The target was a DUF4145 domain-containing protein from Streptomyces.

Target sequence: VGYRSVVERIAKEKGAVGNSLYSKITSLGEQGVPGNIVDAFHEARVVGNDSVHDGLAYSREEIADIAELIGEAIFVLYVQPAERARMAAARAARRLAANASS

Starting minibinder sequence: SDDDDDDDIAIVFSNPEIRRSIRRLLLLMLEVLKEHGLFTSDPVMIFIALRQLIHRLRLQFPHYSTEIKNALEAIYRRNRFSSFDEMVRVILSQ

Structure prediction before any mutation:
């Protein structure tokens, strides 16, 4: 089931606390992770545990939706901050170069 | 069919704005995943990254939405990638 393990890896990398994956995901919300991402992580946790727990198998569409929400989470948590940091560094370098030439 | 997929691949990868956006997104994702030690050989993560690439490109280029989806899905199906690095190399070599 890899979706649960992806969320576990992210939670570990972000320093989530708790005795269960449920409580670790909850702690990410308390650390400021947006609520829609927390909800997506709970969906991924449930899919990995028990695709037939509620008496119905998850559809292919529902699984694809979870994959896209986890992808959005990775973009918000990792990619966008890295892009902002790169842009900030580029602005600082341009300011240093401009000052050196004046 | 394979011929229709090849047409969509050609449409997508002949557009320099789309190529530039694909390159930027893939290289940024590759950099970030490597920096954090995340997900480079996990088949689930490779699939998640592909879906996110498609999603972002479809938002940026809505006129090419179907062609982007079909082209990238076809490349993914044809190659059975074993790592994110491999997926990046193959997509950028189109």
């Amino acid at each position: 089931v890899g979706y649960r393990s992806v969320v576990e890896r992210i939670a570990k990398e972000k320093g989530a606390v708790g005795n269960s994956l449920y409580s670790k995901i909850t702690s990410l919300g308390e650390q400021g992770v947006p609520g829609n991402i927390v909800d997506a992580f709970h969906e991924a946790r449930v899919v990995g545990n028990d695709s037939v727990h509620d008496g119905l198998a998850y559809s292919r569409e529902e699984i694809a939706d979870i994959a896209e929400l986890i992808g959005e989470a990775i973009f918000v948590l990792y990619v966008q901050p890295a892009e902002r940091a790169r842009m900030a560094a580029a602005r600082a370098a341009r300011r240093l170069a401009a000052n050196a030439s004046s | 069919s394979d011929d229709d997929d090849d047409d969509d691949i050609a449409i997508v990868f002949s557009n320099p704005e789309i190529r530039r956006s694909i390159r930027r997104l893939l290289l940024l994702m590759l950099e970030v995943l490597k920096e954090h030690g995340l997900f480079t050989s996990d088949p689930v993560m490779i699939f998640i990254a592909l879906r996110q690439l498609i999603h972002r490109l479809r938002l940026q280029f809505p006129h090419y939405s179907t062609e982007i989806k079909n082209a990238l899905e076809a490349i993914y199906r044809r190659n059975r990638f074993s790592s994110f690095d491999e997926m990046v190399r193959v997509i950028l070599s189109q």

All structures here were predicted, and every gain or loss in binding was computed from them rather than measured.

The first variant, R24->D + V32->L + F39->T, underperformed the starting design in silico. In the binder's second helix, R24 had formed a salt bridge with target E83, which the like-charged aspartate could not keep. The leucine at 32 held on to target V79 but traded Y78 for A82, and the threonine in the following loop lost the phenylalanine's contacts with target V6 and R9. Any of these losses could have contributed.

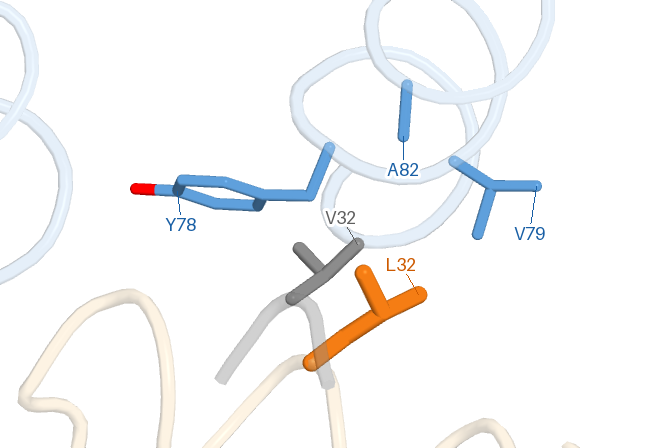
V32->L beside target Y78, V79 and A82, with the old side chain in gray, the new one in orange and target residues in blue. In every panel, a dashed line is a polar contact in that particular model; some don't hold up in repeat predictions, and the text doesn't count them.

R56->L, in the binder's third helix, also scored below the starting design. Leucine lay against target F75 as arginine had, but binder L25 and Q52 lost contact with that ring, and binder L28 lost target E83. A more hydrophobic side chain at one position thus came with poorer packing around it.

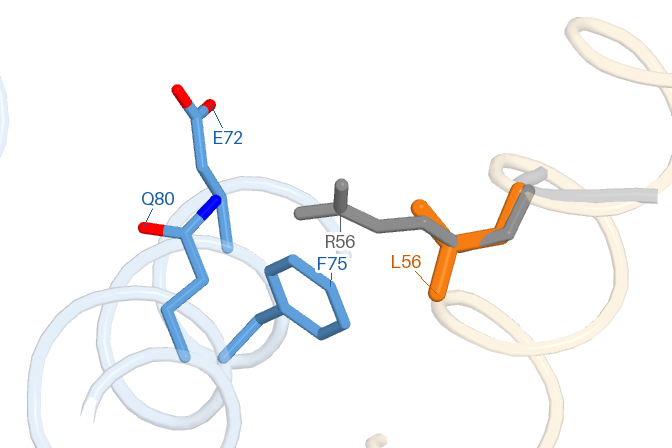
R56->L with target E72, F75 and Q80.

With M45->K, predicted binding was greatly reduced. The methionine, early in the third helix, had rested against target I74, and the variant could not be placed reliably on the target. Lysine is similarly long and flexible, so the likely problem was the cost of burying its charge at a nonpolar site.

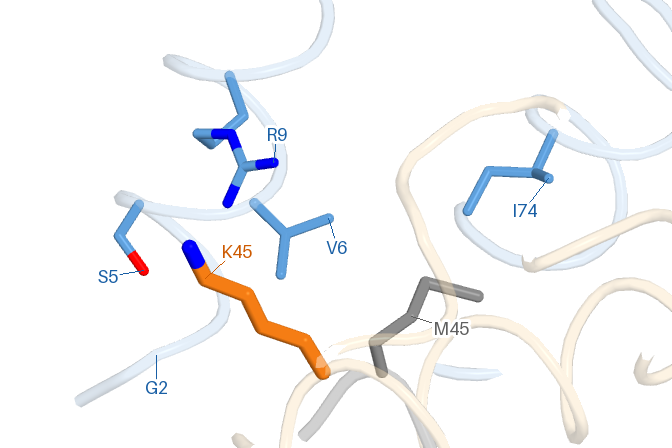
M45->K, overlaid on the earlier design's pose, with target G2, S5, V6, R9 and I74.

F39->P outperformed the starting design in silico and became the running best. Proline kept this loop position's contact with target R9 and gave up V6, while neighboring binder L38 reached target I10. Because proline restricts the backbone, it may have held the loop in a favorable shape.

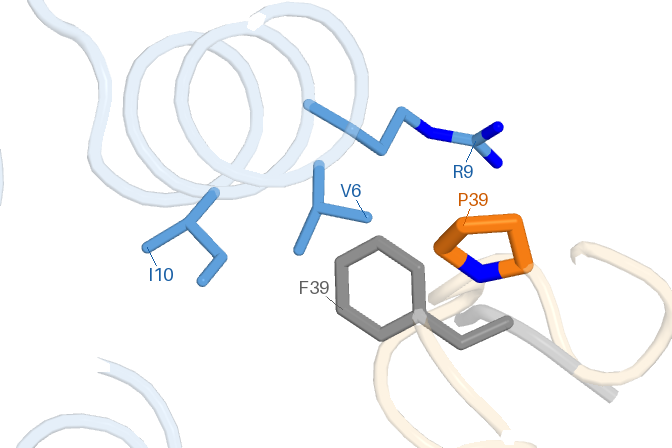
F39->P near target V6, R9 and I10.

M29->Q left predicted binding essentially unchanged and was not kept. In the running best, this second-helix methionine only grazed target V79, and glutamine made similarly faint contact with I74 and V79. Elsewhere, target E68 lost its salt bridge to binder R51 but gained a hydrogen bond from binder H55, so the shifts may have offset each other.

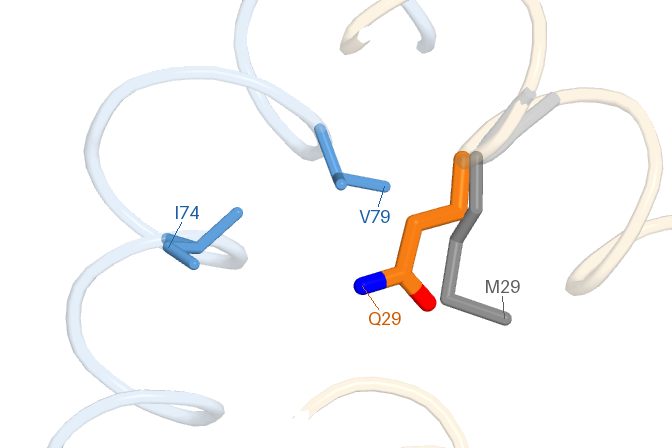
M29->Q with target I74 and V79.

V32->Y + H36->Y + R51->Y scored far below the running best, and no dependable binding arrangement emerged. Binder V32 had nestled against target Y78 and V79, binder H36 had hydrogen-bonded to target E13 while touching Y78, and binder R51 had paired with target E68. Bulky tyrosines may have crowded these sites or broken their polar pairings, though no single change could be blamed.

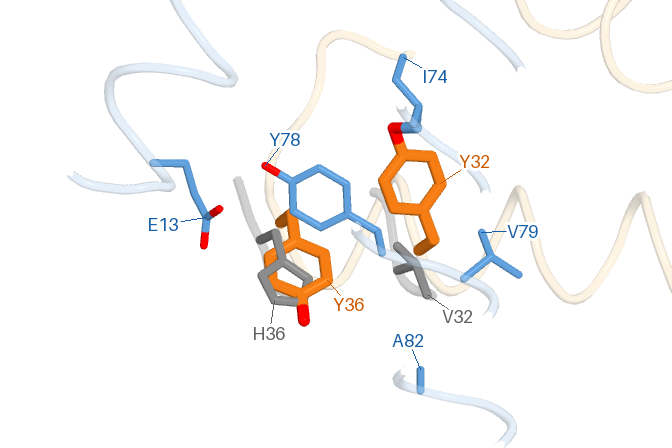
H36->Y and V32->Y with target E13, I74, Y78, V79 and A82.

L33->F + R51->Q + Q52->G improved predicted binding, and all three changes were carried forward. The larger phenylalanine at 33, in the second helix, settled onto target I74, which leucine had only brushed. In the third helix, Q51 replaced the salt bridge with packing against target A67 and E68. Glycine at 52 surrendered most of the contact with target G71, E72 and F75, including a hydrogen bond to the E72 backbone. Meanwhile binder M29 reached target F75, and binder H55 hydrogen-bonded to target E68. The new contacts apparently outweighed the losses.

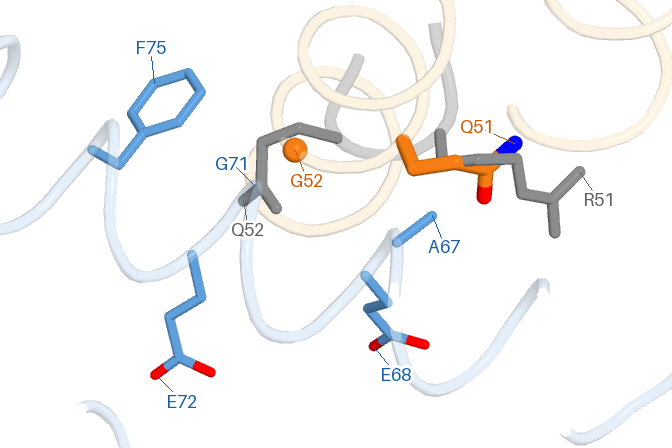
Q52->G and R51->Q with target A67, E68, G71, E72 and F75.

V44->A + G52->L + L59->R, all in the third helix, scored above the running best and replaced it. Leucine at 52 covered target G71, I74 and F75, plausibly because a glycine in the target's helix leaves a hollow that a nonpolar side chain can fill. The smaller alanine at 44 kept target G2 but released Y3 and V6, and nearby binder D42 gained a hydrogen bond to target S5. Binder H55 added one to target E72, while position 59 made no lasting contact before or after. L52 offered the clearest explanation, but it was not tested alone.

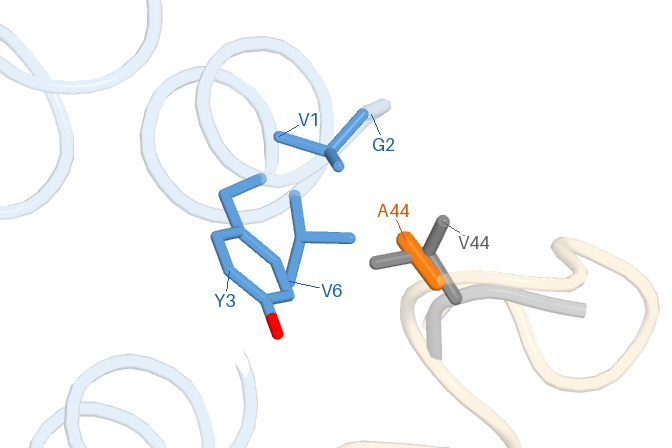
V44->A beside target V1, G2, Y3 and V6.

V32->D + I48->R + L52->V sharply reduced predicted binding, leaving no trustworthy model of the complex. Binder I48 had sat among target Y3, V6, A67 and I70, binder L52 against target G71, I74 and F75, and binder V32 against target Y78. Placing charges on such nonpolar surfaces was probably costly, and the shorter valine may have added to the loss.

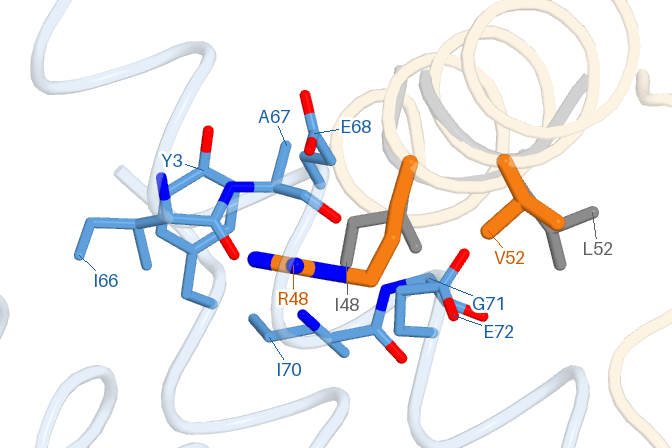
I48->R and L52->V, overlaid on the earlier design's pose, with target residues including Y3, A67, I70 and G71.

F47->Y scored about level with the running best and was not adopted. Both rings lay along target I63, A64 and A67 from the binder's third helix. The added hydroxyl found no hydrogen-bond partner on the target, which suggested that the shared ring did the work.

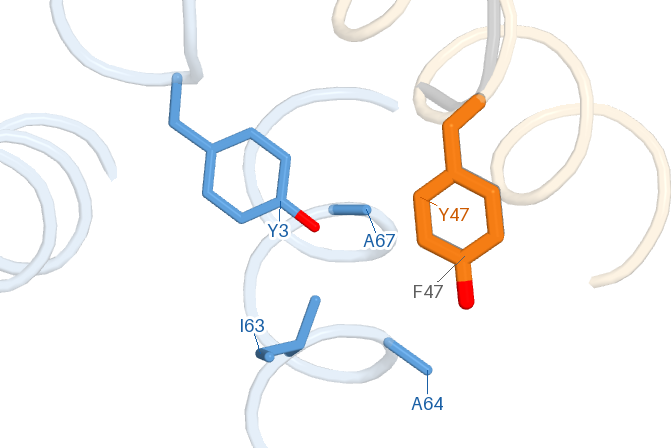
F47->Y with target Y3, I63, A64 and A67.

D7->E + F33->L + L52->Y underperformed the running best in silico. Returning to leucine at 33 left only a faint contact with target I74, and tyrosine at 52 exchanged I74 for target E72 while keeping G71 and F75. Binder R24 and L28 also lost their hold on target E83, and L28 lost target R86. Position 7, in the first helix, stayed out of the interface, so the thinner cover on I74 and the looser second helix were likelier causes.

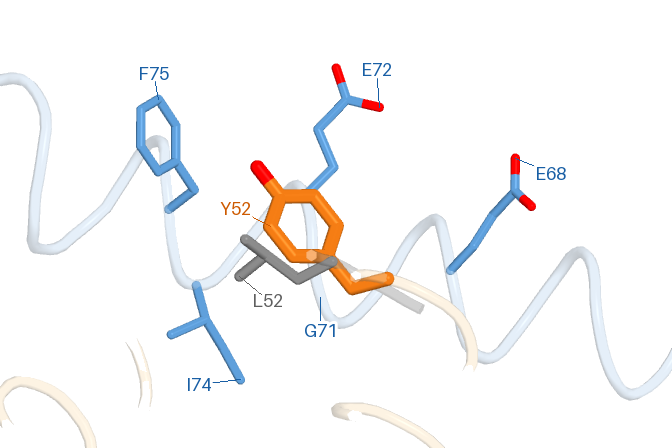
L52->Y with target E68, G71, E72, I74 and F75.

For F33->Q + M45->F + F47->M, predicted binding was reduced. Polar glutamine at 33 no longer engaged target I74. Phenylalanine at 45 kept I74 but lost target V6, and methionine at 47 merely skimmed target Y3 and A67, where the ring had covered I63, A64 and A67. Each change removed some nonpolar packing, so their shares could not be separated.

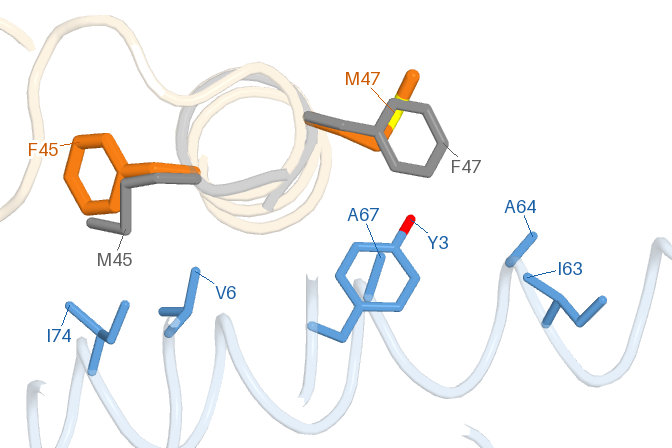
F47->M and M45->F with target Y3, V6, I63, A64, A67 and I74.

L50->F + Q51->R + R56->Q made no appreciable difference to predicted binding, and the running best stood. Position 50 did not engage the target in either form, and arginine at 51 touched target A67 and E68 just as glutamine had. Glutamine at 56 stayed on target F75 and replaced arginine's salt bridge to target E72 with a hydrogen bond. Binder R59 picked up a salt bridge to that glutamate as binder H55 let go of it. This acidic patch seemed to accept several arrangements of long polar side chains.

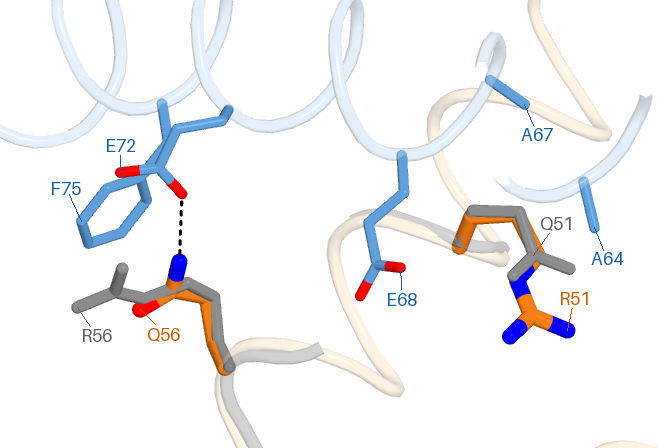
Q51->R and R56->Q with target A64, A67, E68, E72 and F75.

M29->F roughly matched the running best in silico and was not retained. The ring reached target F75 and V79, where methionine had only grazed V79. Among other shifts, however, binder L52 lost target I74 and binder L28 lost target R86. Added bulk may have rearranged the packing without improving it overall.

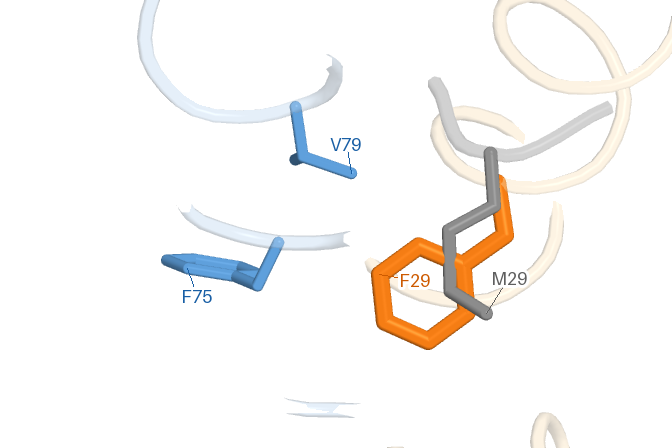
M29->F beside target F75 and V79.

D42->V + I48->K + L52->D scored far below the running best, with no reliable placement on the target. Valine could not supply the hydrogen bond from binder D42 to target S5. The other changes put charges where binder I48 had met target Y3, V6, A67 and I70 and where binder L52 had met target G71, I74 and F75. Stripping water from charged groups to bury them there was the probable obstacle.

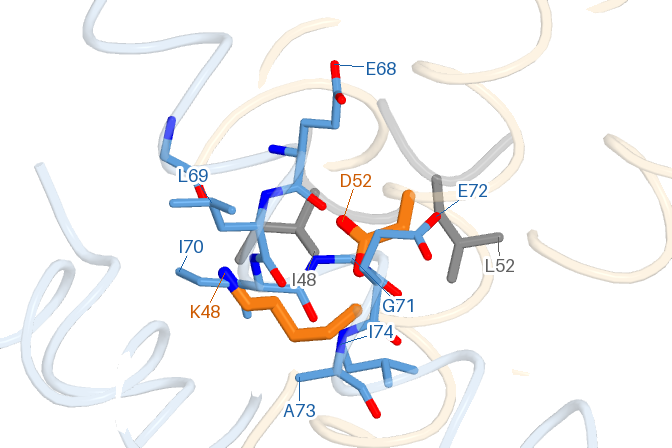
I48->K and L52->D, overlaid on the earlier design's pose, with target residues including E68, I70, G71 and I74.

R24->V + P39->V + R56->F underperformed by a wide margin in silico, and the binder's position became uncertain. The changes removed the arginines that had paired with target E83 and E72, along with the loop proline against target R9. Lost charge pairing and a more flexible loop were both plausible causes.

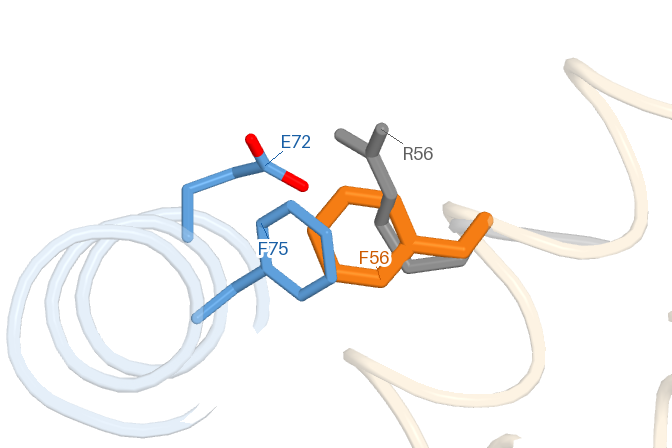
R56->F, overlaid on the earlier design's pose, with target E72 and F75.

After D42->H, predicted binding was about the same, and the aspartate stayed. Histidine gave up the loop's hydrogen bond to target S5 and leaned on target G2 instead, suggesting that this bond was replaceable.

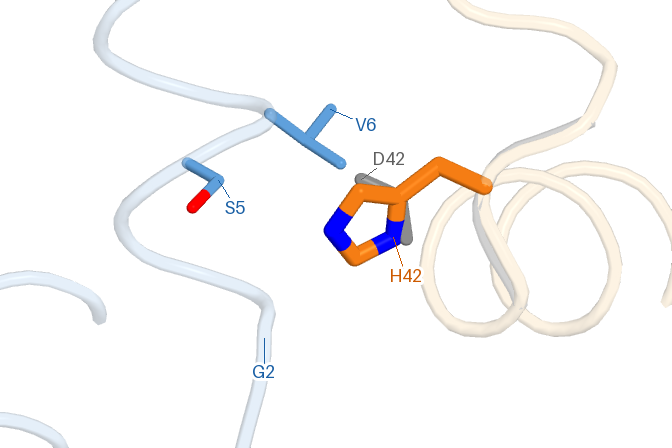
D42->H with target G2, S5 and V6.

G37->D scored on a par with the running best and was not carried forward. Both residues hydrogen-bonded to target R9 through the loop's backbone, which needs no particular side chain. The new carboxylate formed no salt bridge with that arginine.

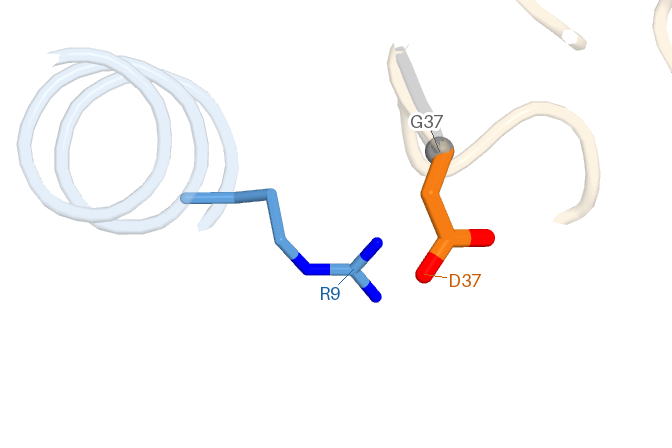
G37->D beside target R9.

The best design overall combined L33->F + F39->P + V44->A + R51->Q + Q52->L + L59->R, with position 52 reached by way of glycine. It scored far above the starting design, and its interface was predicted with confidence.

Final sequence: SDDDDDDDIAIVFSNPEIRRSIRRLLLLMLEVFKEHGLPTSDPAMIFIALQLLIHRLRRQFPHYSTEIKNALEAIYRRNRFSSFDEMVRVILSQ

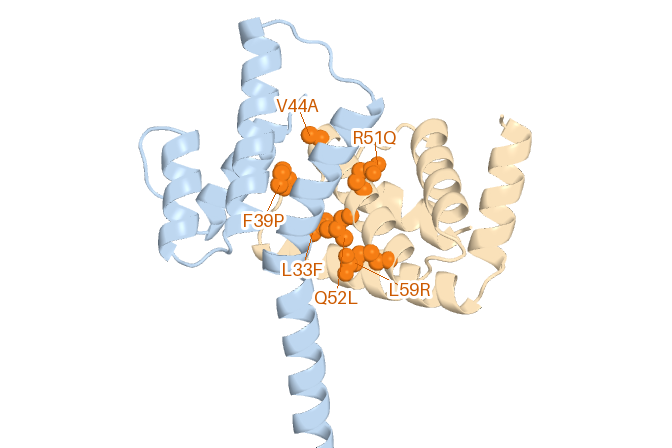
The whole final complex, with the target in pale blue, the binder in pale orange and side chains that differ from the start as orange spheres.

The predictions favored a nonpolar core supplied by the binder's second and third helices: I48 among target Y3, V6, A67 and I70, an aromatic ring at 47 over target I63, A64 and A67, and F33, M45 and L52 gathered around target I74, with L52 also covering target G71 and F75. Binder L28, V32 and L38 extended this packing to target Y78 and V79. In the connecting loop, proline at 39 beside target R9 was the only change shown to help on its own.

Around that core, the favored design offered polar partners to the target's glutamates: binder R24 to E83, H36 to E13, H55 to E68 and E72, and R56 to E72. Either arginine or glutamine was tolerated at 51 and 56. The predictions argued most strongly against charge in the core, directly for lysine at 45 and through combined changes at 48 and 52. They also disfavored hydrophobic replacements at 56 and, with less certainty about the individual changes, variants that removed R24, thinned the packing on target I74 or introduced tyrosines together at 32, 36 and 51.